The only tryptophan of the target, a helix-turn-helix domain-containing protein from Erysipelotrichaceae, lies on a helix in the site studied here, near several basic side chains. A 91-residue minibinder was edited against this site. All structures and effects on binding are a prediction model's best guesses, and none was measured.

Target sequence: MLTPEEVQNIRFLETDEIAQRLHCDAVRVGWYRKAGLLKYRRLGKHCLTTEEEYAEFVYLTQGMDLSNHDKVRLAGIELKKAHTNQSKSA

Starting binder: GPSETYPAGSVLETVGATVRVLRHERRDIEAEVTFRNARGEERTVTARARNNRVTFRLAGQVVVYEYARDEPVDVHFLAWDVMDFDAKLLQ

Modelled complex:
Amino acid sequence: MLTPEEVQNIRFLETDEIAQRLHCDAVRVGWYRKAGLLKYRRLGKHCLTTEEEYAEFVYLTQGMDLSNHDKVRLAGIELKKAHTNQSKSA
Amino acid sequence: GPSETYPAGSVLETVGATVRVLRHERRDIEAEVTFRNARGEERTVTARARNNRVTFRLAGQVVVYEYARDEPVDVHFLAWDVMDFDAKLLQ
Repeated sequence: MLTPEEVQNIRFLETDEIAQRLHCDAVRVGWYRKAGLLKYRRLGKHCLTTEEEYAEFVYLTQGMDLSNHDKVRLAGIELKKAHTNQSKSA
Repeated sequence: GPSETYPAGSVLETVGATVRVLRHERRDIEAEVTFRNARGEERTVTARARNNRVTFRLAGQVVVYEYARDEPVDVHFLAWDVMDFDAKLLQ
């Protein structure tokens, strides 16, 4: 649980800023979110990701092949399988 | 690059679905999504992305998936939303 001070310091990233950091376009950010690789919430006209969630994405996807839409979707499917198996095995 | 449009008649093979583009003008997309659901039934659904919404009819319902304005919805979102809704119906 975050302290009130930590809640006040949460910084949100919008789609365009994430795309700039990843050197990709906004469509790819949409694929990552839809595949479940990049966490987010929709607030009004914006889709927001926290700095922590962005960092989790970067770590999570290290070494994944995300070169096209199909590979992004498959990576999301494999993540769900791996998370379930790894949680049980740990 | 990823703001690609697809000519009418284009067929995209994607994970879980075949998508036949009927019209694609910038962010206004209409396509037929053909997929096999969890019960092994083949479905073909016409879906449209426009005004930050994906809209289609399935199981006698008009279904709308709303997106934020800063989300550039592409042709793949149509297939994902159709399959997602159909899977919920089968629960």

In the starting complex, the binder loop spanning Y67 to D74 ran past target R42, K45, H46 and C47. The following binder helix laid H76, F77 and W80 against the helical surface around target W31, while binder V15 reached target D70, R73 and L74. Each mutant was compared with the working design, the best obtained up to that point. Residues below are the binder's unless marked as the target's.

## Mutant 1

E66->D/R69->D/D70->P was predicted to bind far more weakly than the start. No reliable complex emerged. Both R69 and D70 had formed backbone hydrogen bonds with target K45, and D70 also bonded to target T15 and C47. Proline lacks an amide hydrogen and restricts the backbone, so it may have disrupted this pairing.

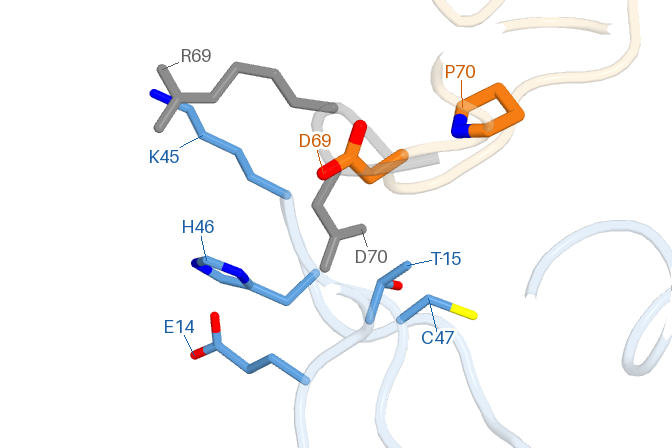
D70->P and R69->D, overlaid on the earlier pose by target T15, K45 and C47, with old side chains gray, new ones orange and target residues blue. Here and below, any dashes link polar atoms that lie close in one sampled model; the text counts only contacts that most of the models share.

## Mutant 2

T14->M/V15->I/R69->E was a better predicted binder and became the working design. E69 kept the backbone pairing with target K45 and replaced a like-charge encounter with a salt bridge. M14 rested against target H69, whereas threonine had only grazed target D70. I15 preserved the backbone hydrogen bonds to target D70 and R73. Charge relief and added packing were both plausible contributors.

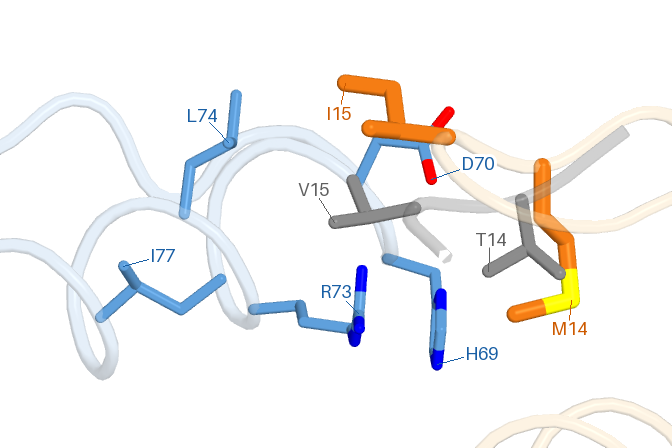
V15->I and T14->M beside target H69, D70, R73 and L74.

## Mutant 3

With E69->D/D70->N/D74->E, predicted binding was greatly reduced, and the binder could not be placed with confidence. Previously, E69 had paired with target K45, D70 with target H46 and C47, and D74 with target W31. Although each edit was conservative, these polar contacts may have depended on exact length and charge.

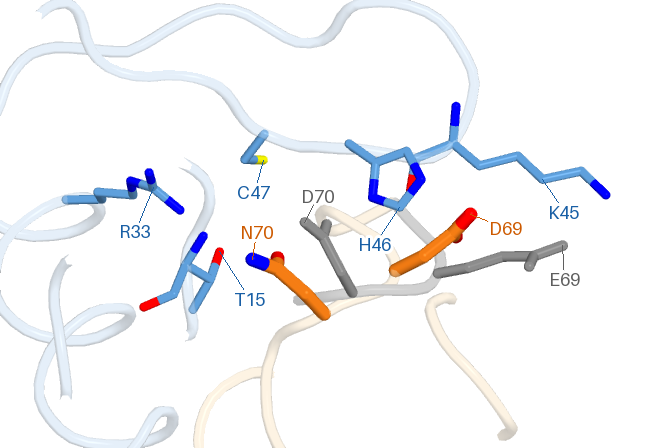
D70->N and E69->D, overlaid on the earlier pose near target K45, H46 and C47.

## Mutant 4

Y67->H/E69->D/F77->E was predicted to be strongly deleterious. The model settled on no dependable binding mode. Y67 had hydrogen-bonded to target K34, and F77 had covered target G30, W31 and K34. Glycine leaves room for a ring to lie close against a helix, and a carboxylate was probably a poor substitute there.

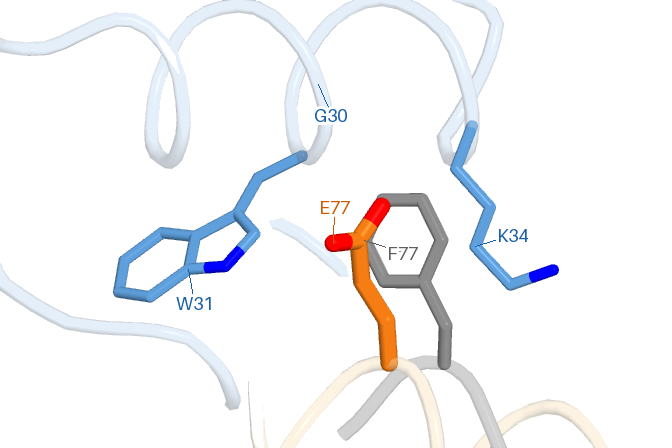
F77->E with target G30, W31 and K34.

## Mutant 5

M14->S/E66->D/M83->I was predicted to be roughly neutral and was not adopted. S14 and I83 only brushed target H69 and R73, respectively, where the methionines had packed. D66 retained the backbone hydrogen bond to target R42. Some contacts of I15 and D70 shifted, but the three edited side chains appeared peripheral.

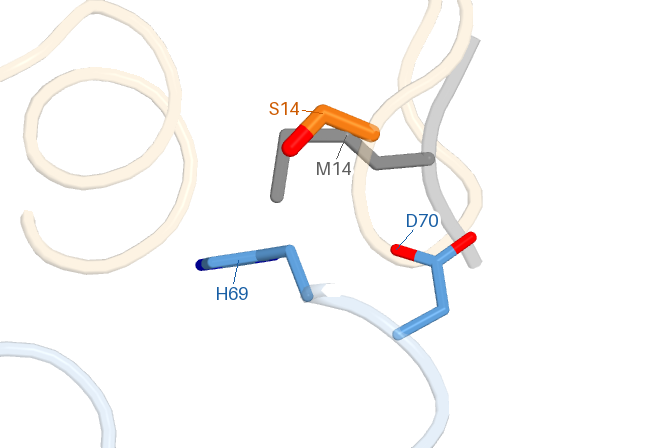
M14->S next to target H69 and D70.

## Mutant 6

E13->D/Y67->N/P72->L was a much poorer predicted binder. Its position on the target was unresolved. E13 had scarcely reached the target, making the other edits likelier causes. Asparagine may have been too short to replace the Y67 bond to target K34, and leucine too bulky where P72 had met target A26 and V27.

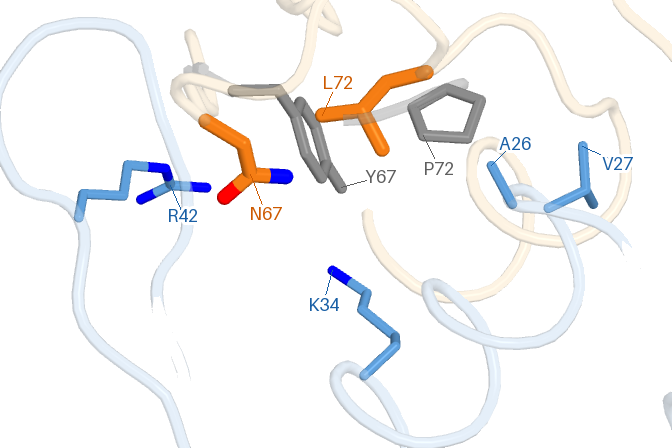
Y67->N and P72->L, overlaid on the earlier pose with target A26, V27 and K34.

## Mutant 7

I15->S/Y67->P/E69->S was expected to be a far weaker binder, and no trustworthy complex was obtained. The edits removed the hydrocarbon that had lain against target L74, the hydroxyl near target K34 and the charge facing target K45. Proline may also have distorted the start of the binding loop.

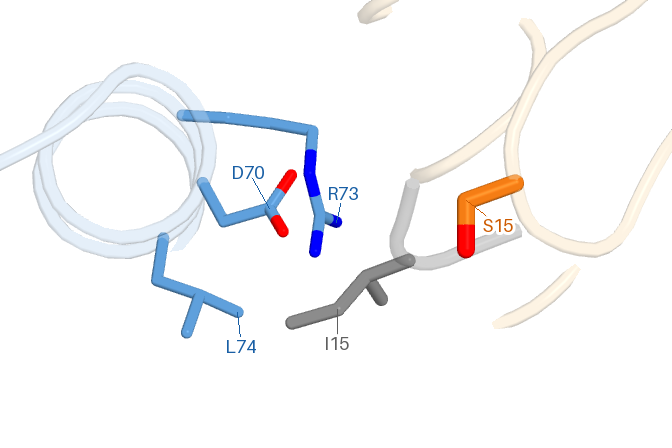
I15->S facing target D70, R73 and L74.

## Mutant 8

Predicted binding was sharply reduced by E66->I/E69->F/W80->F. The docking was too uncertain to yield new contacts. W80 had spanned target W31, K34, A35, H69 and R73, a surface that a single ring would probably cover less fully. F69 also gave up the charge complementary to target K45.

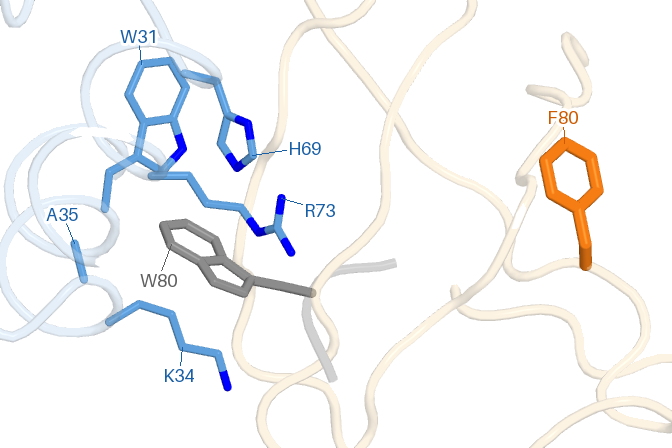
W80->F, overlaid on the earlier pose among target W31, K34, A35, H69 and R73.

## Mutant 9

H76->S/D81->K was predicted to bind much more weakly. No convincing pose was found. H76 had leaned on target H69, which serine might not reach. D81 had formed a salt bridge with target K34, so lysine presumably turned an attraction into a repulsion.

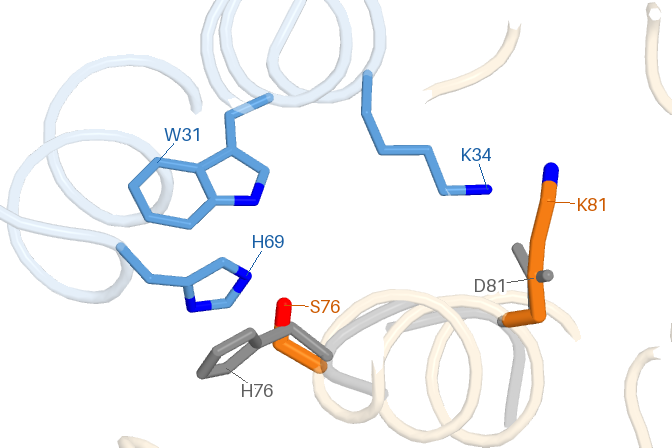
H76->S and D81->K, overlaid on the earlier pose near target W31, K34 and H69.

## Mutant 10

I15->K/Y65->W/E69->D was a far poorer predicted binder. K15 held on to target D70 but lost the packing on target L74 and the backbone bond to target R73, whose charge may have repelled it. W65 made no consistent contact, and Y65 had made little. D69 kept the backbone pairing with target K45 without the salt bridge, and the bridge from E71 to target R42 also disappeared.

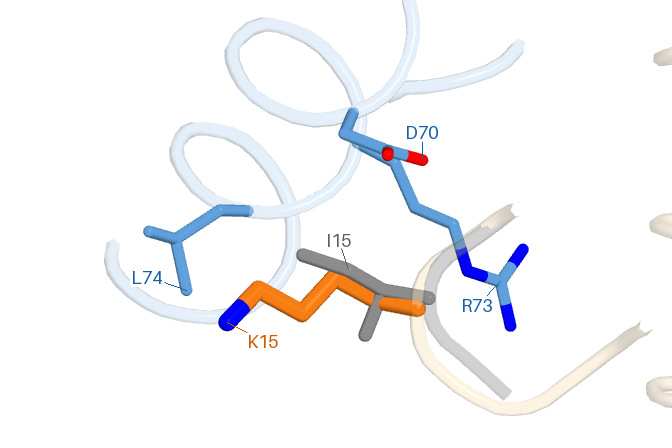
I15->K alongside target D70, R73 and L74.

## Mutant 11

A68->S/D70->F/W80->F was predicted to be highly deleterious, leaving no well-defined complex. A68 had sat against target R42 and H46. Phenylalanine could not supply the side-chain hydrogen bonds available to D70, and the large indole of W80 was again lost. Either loss could have explained the result.

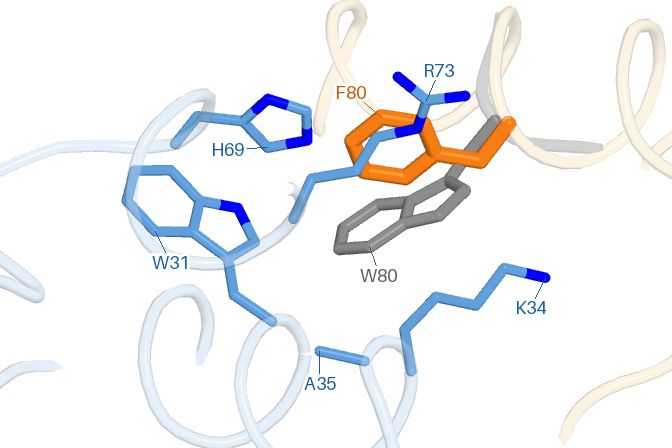
W80->F, overlaid on the earlier pose against target W31, K34, A35, H69 and R73.

## Mutant 12

For I15->A/D74->E/F77->H, predicted binding was heavily reduced. The binder's placement was again uncertain. Alanine offered less surface to target L74, and histidine put a more polar ring where F77 had met target G30 and W31. The longer E74 may also have fitted poorly beside target V27.

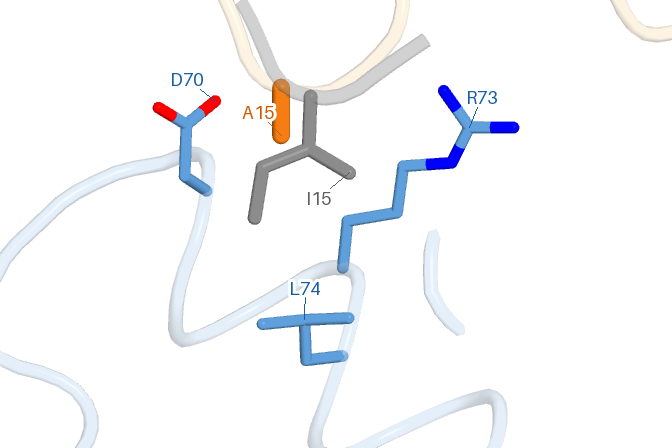
I15->A near target D70, R73 and L74.

## Mutant 13

M14->V/I15->S/H76->Y was expected to be a weaker binder. V14 made only glancing contact with target H69, while Y76 kept its predecessor's contact there and added target W31. S15 hydrogen-bonded to target D70 but no longer engaged target R73 or L74. Because mutant 5 had tolerated a small residue at 14, the loss of I15 seemed the likelier cost.

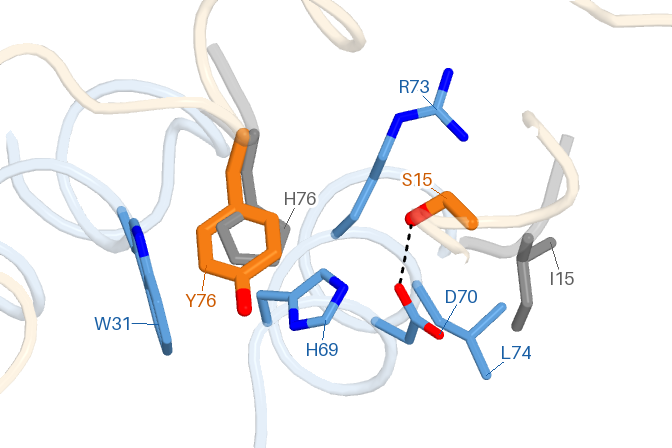
I15->S and H76->Y with target W31, H69, D70 and L74.

## Mutant 14

Y67->K/E69->K/E71->R was predicted to bind far more weakly and gave no credible pose. The replaced residues had engaged target K34, K45 and R42, respectively, the latter two through salt bridges. Every edit thus set a positive charge opposite another, and the combined repulsion was a likely cause.

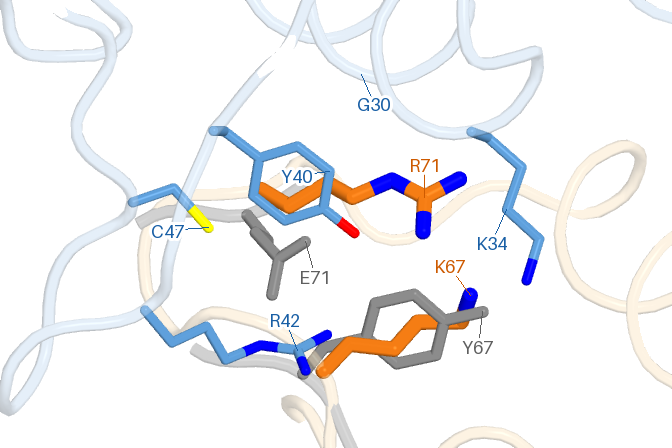
E71->R and Y67->K, overlaid on the earlier pose by target K34, R42 and C47.

## Mutant 15

With P72->A/H76->R, predicted binding was greatly improved, and this mutant became the working design. A72 still touched target A26 and V27, and R76 still lay against target H69, so the direct contacts did not explain the gain. Elsewhere, I15 gained packing on target R73, A68 traded target R42 for C47, and D70 bonded to target T15, while D74 and W80 lost contacts with target W31. Removing proline may have let the loop settle differently, but neither edit was tested alone.

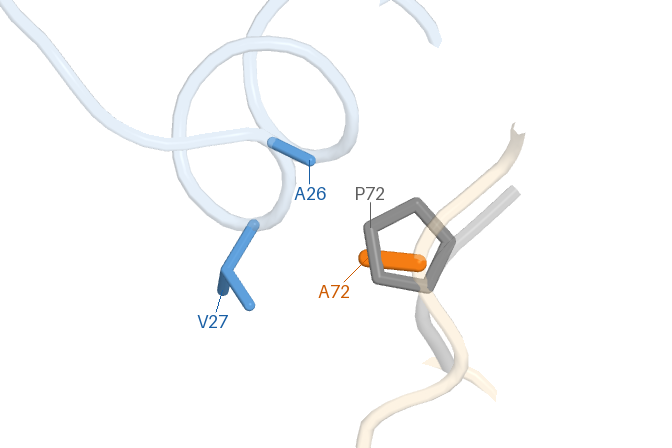
P72->A against target A26 and V27.

## Mutant 16

A59->G/F77->Y was a much poorer predicted binder. Y77 still covered target G30, W31 and K34 but lost target V27, and I15 lost its contacts with target R73. Position 59 had no persistent target contact before or after. The added hydroxyl may have shifted the helix, or glycine may have loosened the binder's fold.

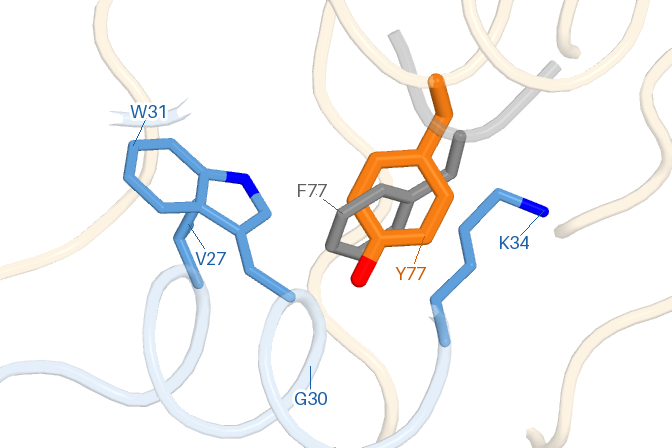
F77->Y over target V27, G30, W31 and K34.

## Mutant 17

E69->D/A72->H/D81->R was predicted to be severely deleterious, with no reliable placement on the target. Histidine may have crowded target A26 and V27, as suspected for leucine. Arginine replaced the acid that had paired with target K34. D69 had supported the backbone pairing with target K45 in mutant 10, making it a less obvious cause.

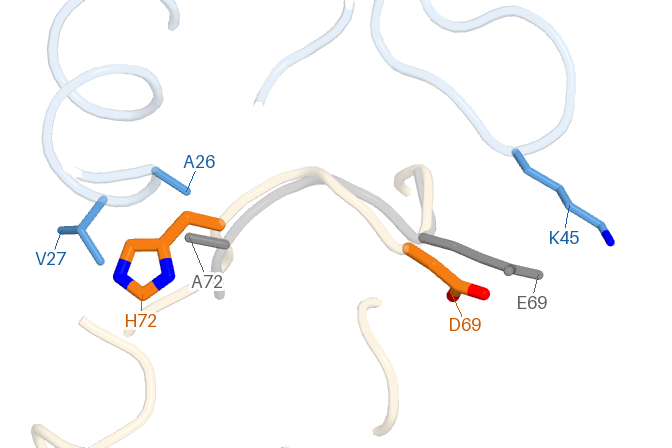
A72->H and E69->D, overlaid on the earlier pose near target A26, V27 and K45.

## Final design and target preferences

The best design was mutant 15, which carried T14->M/V15->I/R69->E/P72->A/H76->R. It was predicted to bind far more tightly than the start, and its interface was modelled with confidence.

Final binder: GPSETYPAGSVLEMIGATVRVLRHERRDIEAEVTFRNARGEERTVTARARNNRVTFRLAGQVVVYEYAEDEAVDVRFLAWDVMDFDAKLLQ

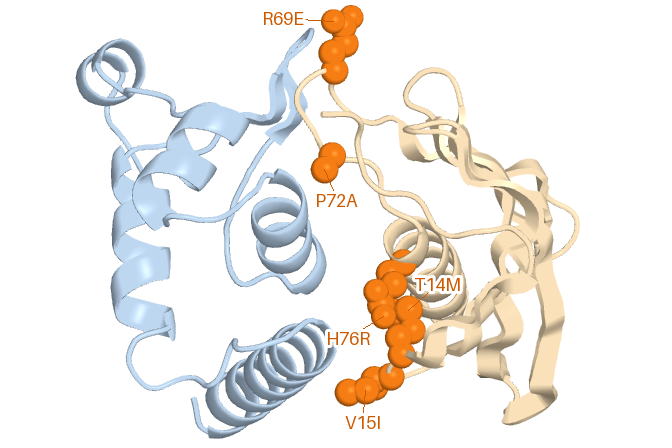
The whole final complex, with the target pale blue, the binder pale orange and side chains that differ from the start as orange spheres.

Every mutant combined edits, so preferences at single positions remained inferences. The predictions favored a loop whose backbone at 69 and 70 paired with target K45, with D70 bonding to target T15 and C47 and E71 forming a salt bridge with target R42. Glutamate suited position 69, although its own salt bridge was absent from the final model. Y67 and D81 supplied a hydrogen bond and a salt bridge, respectively, to target K34.

On the target's helices, the predictions favored F77 over target V27, G30 and W31, and W80 between target K34, A35, H69 and R73. They also favored a branched hydrophobic residue at 15 against target L74, and a compact residue at 72 paired with arginine at 76, best seen as A72 with R76. Positions 14, 66 and 83 tolerated some change.

The features to avoid, by these predictions, were added positive charge opposite target K34, R42 or K45, proline at 67 or 70, bulk at 72, a smaller ring at 80, and more polar side chains at 15 or 77.